User: The target is a PaaI family thioesterase from Pseudomonadota.

Target sequence: MVKMTIEEMAGYLDEVFPQVDGMFGIDRIDDELVVMRLLNHDRHLRPGGTVSGPAMFSLADVVAYVAVLAHVGREALAVTTHCSIDFMRKPEAGVDLLAEGRVLKMGRALAVIDVLLFSEGNRQPVAHASLTYSIPPKRTERAAG

Starting minibinder: SNEIHISMSLDIEPVGDTLKVTMTINITASNPELTEEIEEEVEEFKKHFERLVEIKYGKYFALKEELEEQ

Backbone model:
């Protein structure tokens, strides 16, 4: 079940990613889906007003991280070990970019997250990403079960 | 038509006190006039990647150190 609320997660991201303050919004965190958005601000747009590939990747990465933490809690040492992303369509100028992250597998030491990205208002994905996280065990809490 | 297809994969493996990072970028362009756009995208990804590694693994190493002090 989900171990963090939107408020708790937003506060945590401000703590660990201060350089991205004001870039992302969290729309939804539940057992099935995490939805986040990259806010349409001038500082992360290319000339001409479109979202760049690196910005789209950053959103996919953060959404996947949030999806993992929502299931395992913020005390886990979840780190990305693999990411792939395919850019399928140009994002639309003038609207937020949305990312939908789903946990495909939550194993004992690994998690796999699937992410689809959309321009707000358009259901055709602009990108697809797959991310794998390593989740080391917590040594000090419950060795004895 | 002027199409660019970009796929990227990133593999990060902690090795002792260091990171082994492999980034693969595959770019297919239908028009050779897109060379400058491609070069700009690659440079942007390199910069963004370096920043992400510093942020993500900085947090990881700090937490690991706290746990090992117990």
């Amino acid at each position: 079940m989900v171990k963090m609320t939107i408020e708790e997660m937003a506060g945590y991201l401000d703590e660990v990613f201060p350089q991205v303050d004001g870039m992302f919004g969290i729309d939804r965190i539940d057992d099935e889906l995490v939805v986040m958005r990259l806010l349409n601000h001038d500082r992360h747009l290319r000339p001409g007003g479109t979202v760049s590939g690196p910005a789209m990747f950053s959103l996919a990465d953060v959404v996947a991280y949030v999806a993992v933490l929502a299931h395992v809690g913020r005390e886990a040492l979840a780190v990305t070990t693999h990411c792939s992303i395919d850019f399928m369509r140009k994002p639309e100028a003038g609207v937020d970019l949305l990312a939908e992250g789903r946990v495909l597998k939550m194993g004992r030491a690994l998690a796999v997250i699937d992410v689809l990205l959309f321009s707000e208002g358009n259901r055709q994905p602009v990108a697809h990403a797959s991310l794998t996280y390593s989740i080391p065990p917590k040594r000090t809490e419950r060795a004895a079960g | 038509s002027n199409e660019i297809h970009i796929s990227m994969s990133l593999d990060i493996e902690p090795v002792g006190d260091t990171l082994k990072v492999t980034m693969t970028i595959n770019i297919t362009a239908s028009n050779p006039e897109l060379t400058e756009e491609i070069e700009e995208e690659v440079e942007e990804f390199k910069k963004h990647f370096e920043r992400l590694v510093e942020i993500k693994y900085g947090k990881y190493f700090a937490l690991k150190e706290e746990l090992e002090e117990q």

All structures and binding changes here come from computational modelling, not measurement.

In the first trial, what do Ile6Thr and Leu63Ile do to the binder?

Model: They are predicted to be harmless, but bring no gain and are dropped. On the binder's first strand, Thr6 keeps isoleucine's backbone hydrogen bond and packing with target Phe87. On its helix, Ile63 rests against target Leu77 as leucine does.

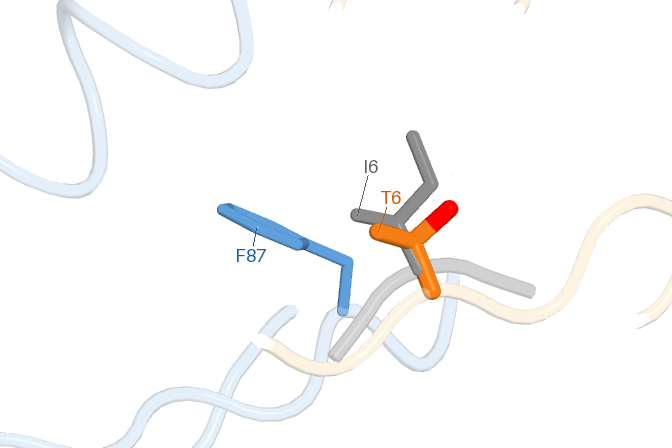
Ile6Thr beside target Phe87, with the old side chain gray, the new one orange and target residues blue. Each close-up shows one of several predicted models, with close polar atoms joined by dashes; the text counts only contacts that most of the models share.

User: What about Glu41Tyr, in the helix?

Model: Predicted binding is about the same, so the start remains the working design. Glutamate's salt bridge to target Arg46 disappears, and tyrosine only grazes target Gly53 and Pro54. New packing by binder Phe45 and Ile55 may compensate.

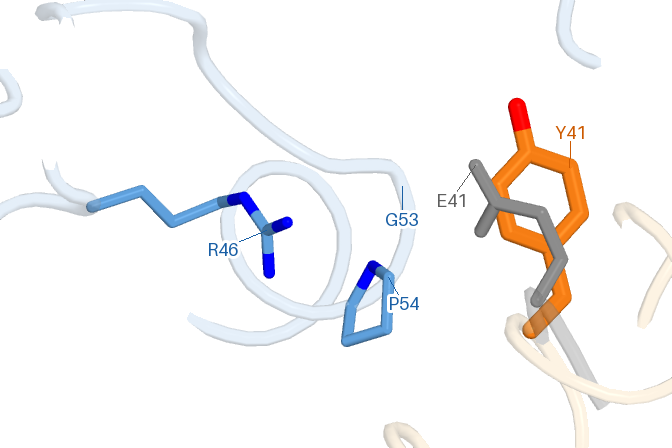
Glu41Tyr with target Arg46, Gly53 and Pro54.

User: And Met8Ile with Leu67Arg?

Model: The pair is predicted to bind about equally well and is not kept. Strand residue 8 retains its backbone hydrogen bond to target Ile85. Near the helix's end, Arg67 gives up leucine's packing on target Leu77 and just brushes target Arg139.

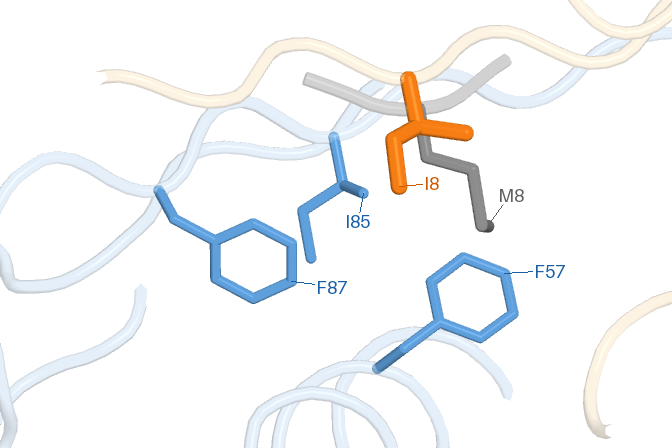
Met8Ile with target Phe57, Ile85 and Phe87.

User: How do Glu40Ala and Phe45Leu fare?

Model: These helix replacements are predicted to be neutral, and the working design stands. Neither residue at 40 has a lasting target contact. Phe45 covers target Gly53, Pro54 and Phe87, while the smaller leucine reaches only Pro54, at no apparent cost.

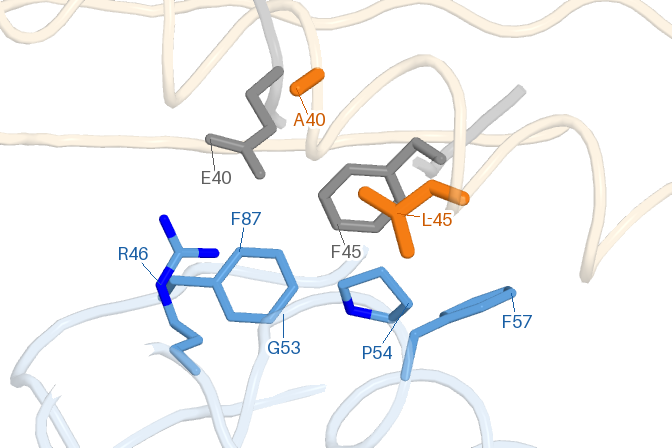
Phe45Leu and Glu40Ala with target Arg46, Gly53, Pro54, Phe57 and Phe87.

User: What happens with His5Ile and Leu52Phe?

Model: This is a better predicted binder and becomes the working design. Strand residue 5 only skims the target before and after. In the helix, Phe52 keeps leucine's contact with target Phe57 and also reaches target Asp61, though binder Lys56 loses its hydrogen bond to target Thr80. The broader ring may fill the space better, but the replacements' effects cannot be separated.

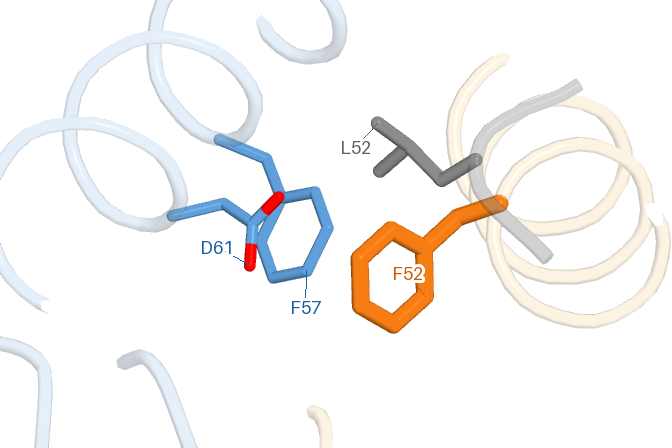
Leu52Phe with target Phe57 and Asp61.

User: And Phe45Trp with Ile55Phe?

Model: Together they are predicted to be helpful, and both join the working design. Trp45 sets a larger ring against the same target Gly53, Pro54 and Phe87. Further along the helix, Ile55 hardly reaches target Gln19, whereas Phe55 packs against it and target Phe17. Either ring could help by burying more surface.

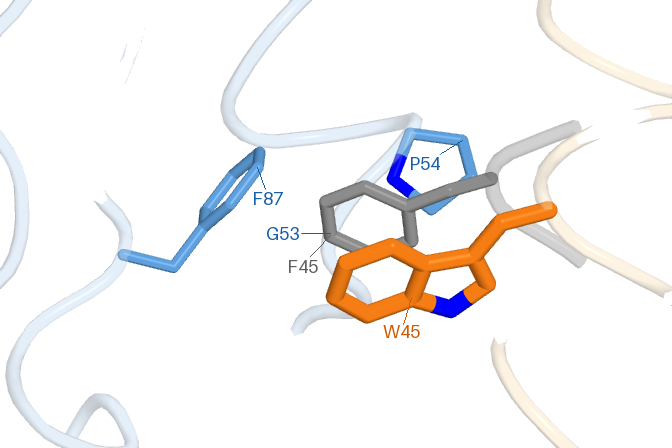
Phe45Trp with target Gly53, Pro54 and Phe87.

User: What do Ile6Val and Tyr60Phe do?

Model: They leave predicted binding essentially unchanged and are set aside. Val6 preserves the backbone bond and packing with target Phe87. Helix residue 60, stripped of its hydroxyl, no longer holds against target Val79, so that contact seems dispensable here.

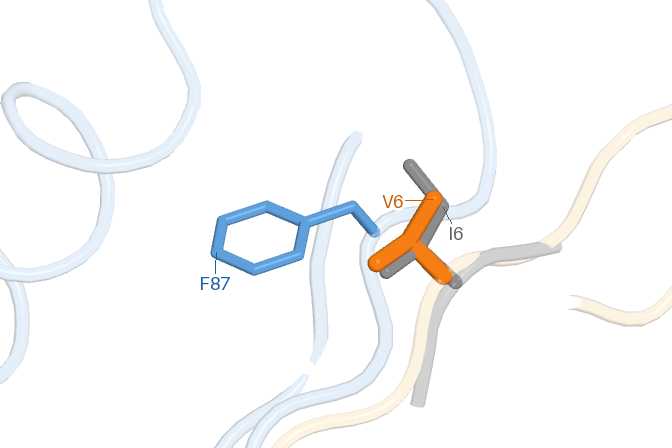
Ile6Val beside target Phe87.

User: What about Glu39Lys, in the helix?

Model: It is predicted to bind better and is carried forward. Neither side chain keeps contact with the target, and binder Leu10 loses its packing on target Phe57, so the contacts do not explain the gain.

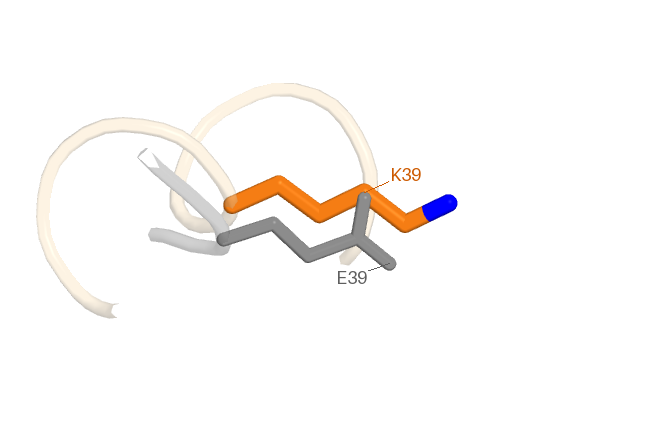
Glu39Lys, with no target residue near enough to draw.

User: How about Met8Val with Leu10Ile?

Model: This is a much poorer predicted binder and is discarded. In the working design, Met8 now packs against target Phe57 and Ile85, while valine keeps only the backbone bond to Ile85. Ile10 still pairs with target Cys83 and adds packing on Phe57, but loses a hydrogen bond to target His82. Either strand replacement could be responsible.

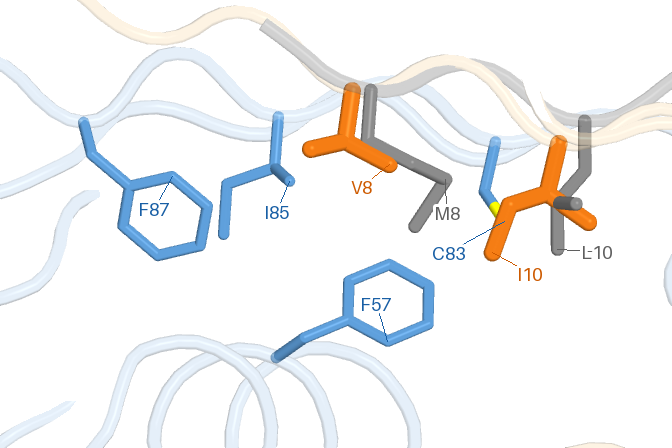
Leu10Ile and Met8Val with target Phe57, Cys83, Ile85 and Phe87.

User: And Asp11His with Glu41Tyr?

Model: The pair is predicted to bind far worse and is not kept. On the strand, Asp11 hydrogen-bonds to target His82, whereas histidine bonds to the backbone of target Thr81. Residue 41 only grazes target Arg46 either way, and binder Phe49 loses its packing on target Pro54 and Phe87. Glu41Tyr alone is neutral in the starting design, which casts suspicion on Asp11His without proving it the cause.

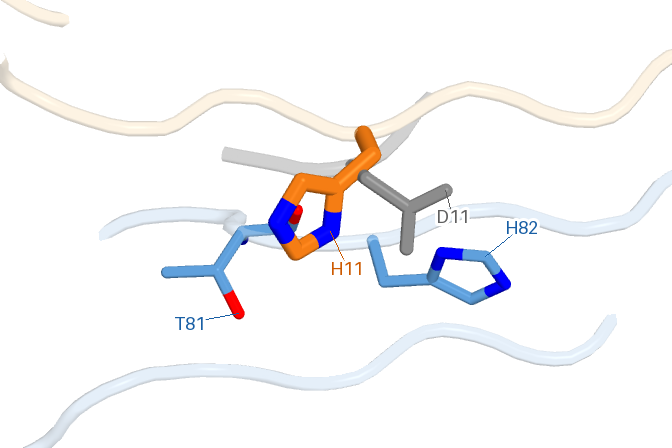
Asp11His with target Thr81 and His82.

User: What does Met8Val do alone?

Model: It is predicted to be very harmful, so Met8 stays. The backbone bond to target Ile85 survives, but packing on target Phe57 and Ile85 goes, despite new contacts from binder Leu10 and Phe52. Valine probably lacks the reach. The earlier tolerance of isoleucine comes in a design where Met8 does not yet make that packing.

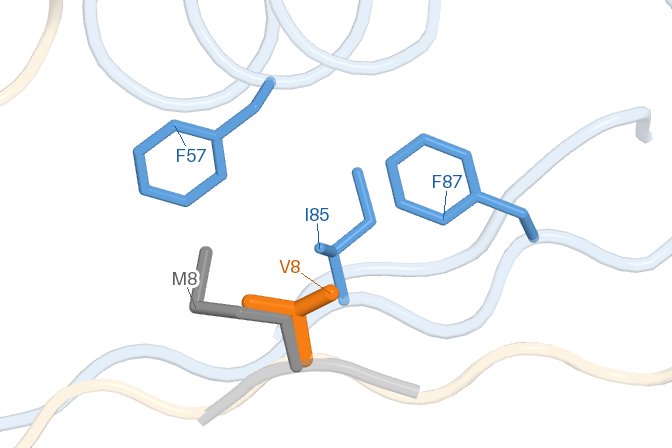
Met8Val with target Phe57, Ile85 and Phe87.

User: And Met8Gln?

Model: It is a far poorer predicted binder and is dropped. The model cannot place it reliably on the target, so its contacts are uncertain. Glutamine is close to methionine in length, but its polar amide plausibly suits the greasy surface of target Phe57 and Ile85 badly.

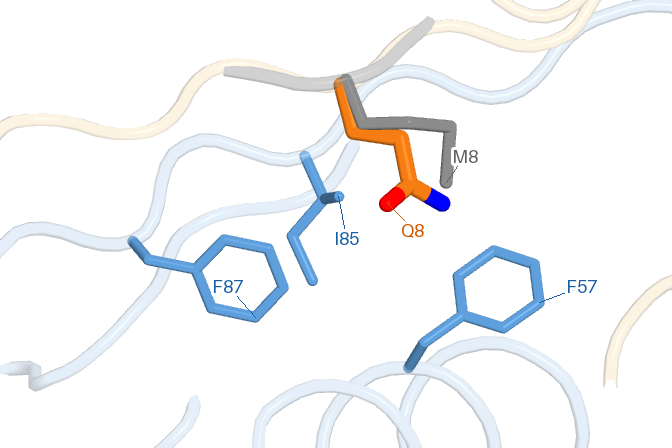
Met8Gln with target Phe57, Ile85 and Phe87.

User: What about Ile6Val together with Met8Val?

Model: This version is predicted to bind much worse, and the working design is unchanged. Val6 retains isoleucine's contacts with target Phe87, while Val8 again loses the packing on target Phe57 and Ile85. Met8Val alone is enough for a large drop.

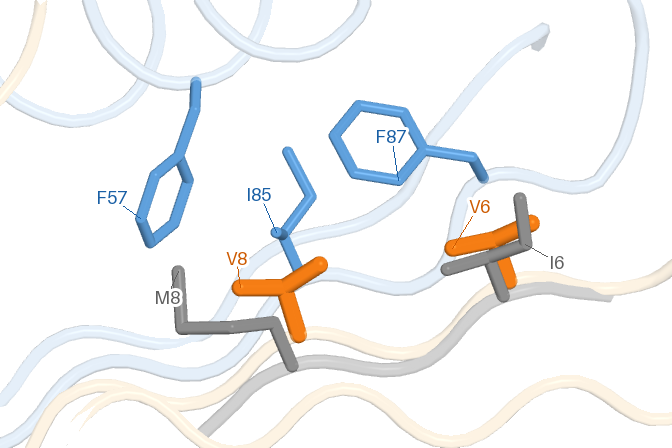
Met8Val and Ile6Val with target Phe57, Ile85 and Phe87.

User: How does Tyr57Trp fare, in the binder's helix?

Model: It is predicted to be helpful and enters the working design. Tyrosine by now only skims target Thr80, whereas tryptophan packs against target Val79 and hydrogen-bonds to Thr80's backbone. A larger ring with an NH donor plausibly suits this strand, which offers both nonpolar surface and backbone oxygen. Elsewhere, the binder's helix gains packing while its strand both gains and loses some.

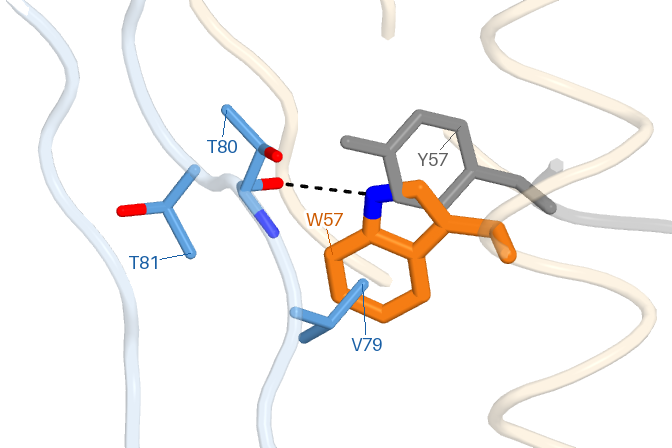
Tyr57Trp with target Val79, Thr80 and Thr81.

User: And Phe52Ile?

Model: It is predicted to bind worse, so Phe52 remains. The ring spans target Phe57, Ser58 and Asp61, while isoleucine touches target Pro54 and Phe57. Binder Phe55, Lys56 and Trp57 also lose packing, suggesting that the ring helps seat this stretch of helix.

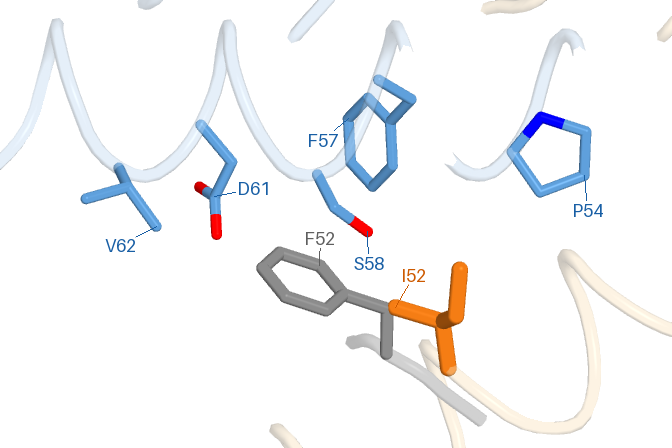
Phe52Ile with target Pro54, Phe57, Ser58, Asp61 and Val62.

User: What does Glu41Lys do?

Model: It gives a poorer predicted binder and is not adopted. Neither residue holds a target contact, so the contacts offer no explanation. A positive charge near target Arg46 may be unfavorable, which would fit the earlier tolerance of uncharged tyrosine.

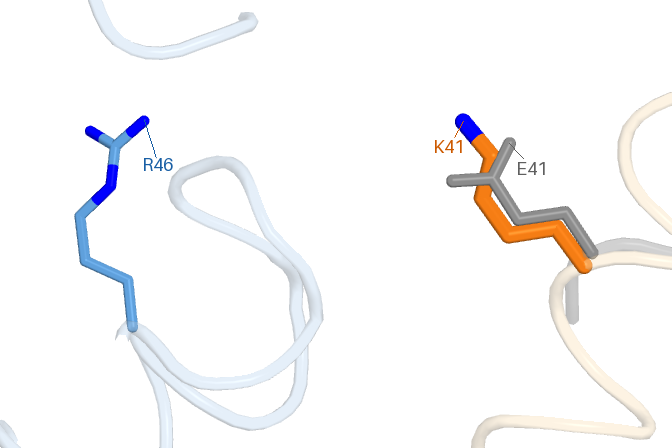
Glu41Lys near target Arg46.

User: What about Ile12Tyr and His48Tyr?

Model: They are predicted to be strongly harmful and are discarded. On the strand, Tyr12 keeps the backbone bond to target Thr81 and adds packing on target Thr80 and Thr81. In the helix, Tyr48 rests on target Pro54 as histidine does. However, binder Phe49, Phe52 and Lys64 lose packing on target Phe87, Phe57 and Leu77 respectively. The added bulk may shift the binder, though neither tyrosine can be singled out.

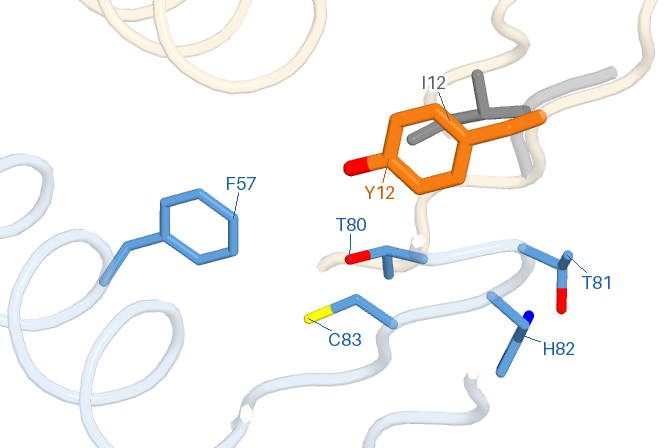
Ile12Tyr with target Phe57, Thr80, Thr81, His82 and Cys83.

User: And Glu41Arg with Phe55Met?

Model: The pair is predicted to bind worse and is set aside. Where Glu41 has no lasting contact, arginine brings a positive charge close to target Arg46. Met55 keeps the ring's contact with target Phe17 but loses target Gln19. Repulsion, reduced packing or both could contribute.

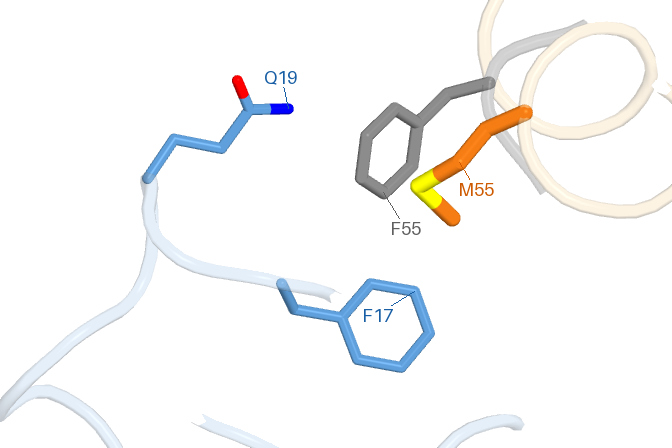
Phe55Met with target Phe17 and Gln19.

User: What happens with Ser7Met and Leu67Glu?

Model: The result is a much poorer predicted binder, and neither is kept. Strand residue 7 trades a hydrogen bond to target Asp86 for simple packing. Glu67 leaves target Leu77 for target Arg139, and binder Lys64 loses Leu77 too. Arginine at 67 is tolerated in an earlier design, so leaving Leu77 may not be the whole explanation, and Ser7's lost bond could matter.

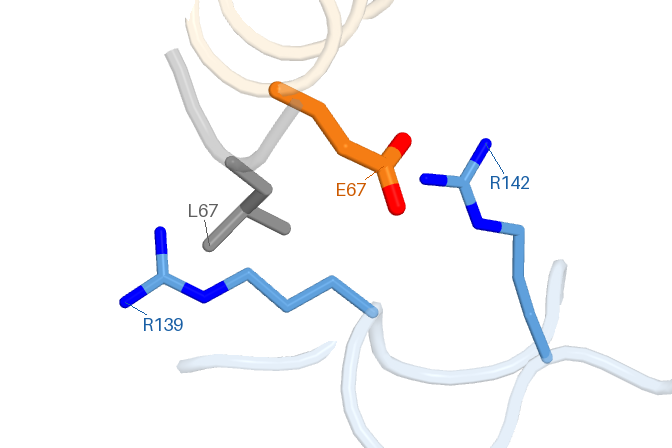
Leu67Glu near target Arg139 and Arg142, with the old binder overlaid on the new pose.

User: Which design comes out best overall?

Model: The one carrying His5Ile, Glu39Lys, Phe45Trp, Leu52Phe, Ile55Phe and Tyr57Trp. It is predicted to bind far better than the start, with a confidently modelled interface.

Final sequence: SNEIIISMSLDIEPVGDTLKVTMTINITASNPELTEEIKEEVEEWKKHFERFVEFKWGKYFALKEELEEQ

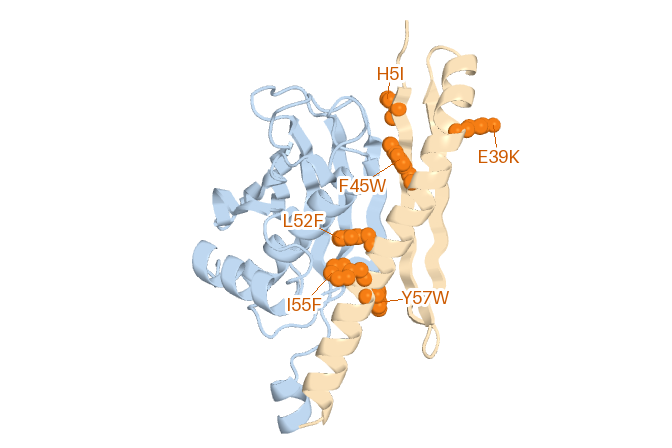
The final complex, with the target pale blue, the binder pale orange and side chains that differ from the start as orange spheres.

User: What does this target want from a binder?

Model: The predictions favor a strand paired through its backbone with target Thr81, Cys83, Ile85 and Phe87. Binder position 6 accepts isoleucine, valine or threonine, but position 8 favors long, nonpolar methionine against target Phe57 and Ile85. Ser7 and Asp11 supply hydrogen bonds to target Asp86 and His82, though neither is tested alone.

On the helix, the predictions favor aromatic side chains, most clearly Phe52 over target Phe57, Ser58 and Asp61, and Trp57 at target Val79 and Thr80. Trp45 near target Pro54 and Phe55 against target Phe17 are supported as a pair, and binder Phe49 also packs across target Pro54, Phe57 and Phe87. Lys39 is favored for reasons the contacts do not reveal.

The predictions argue against valine or glutamine at binder position 8, isoleucine at 52, positive charge at 41, and tyrosines at 12 and 48 together.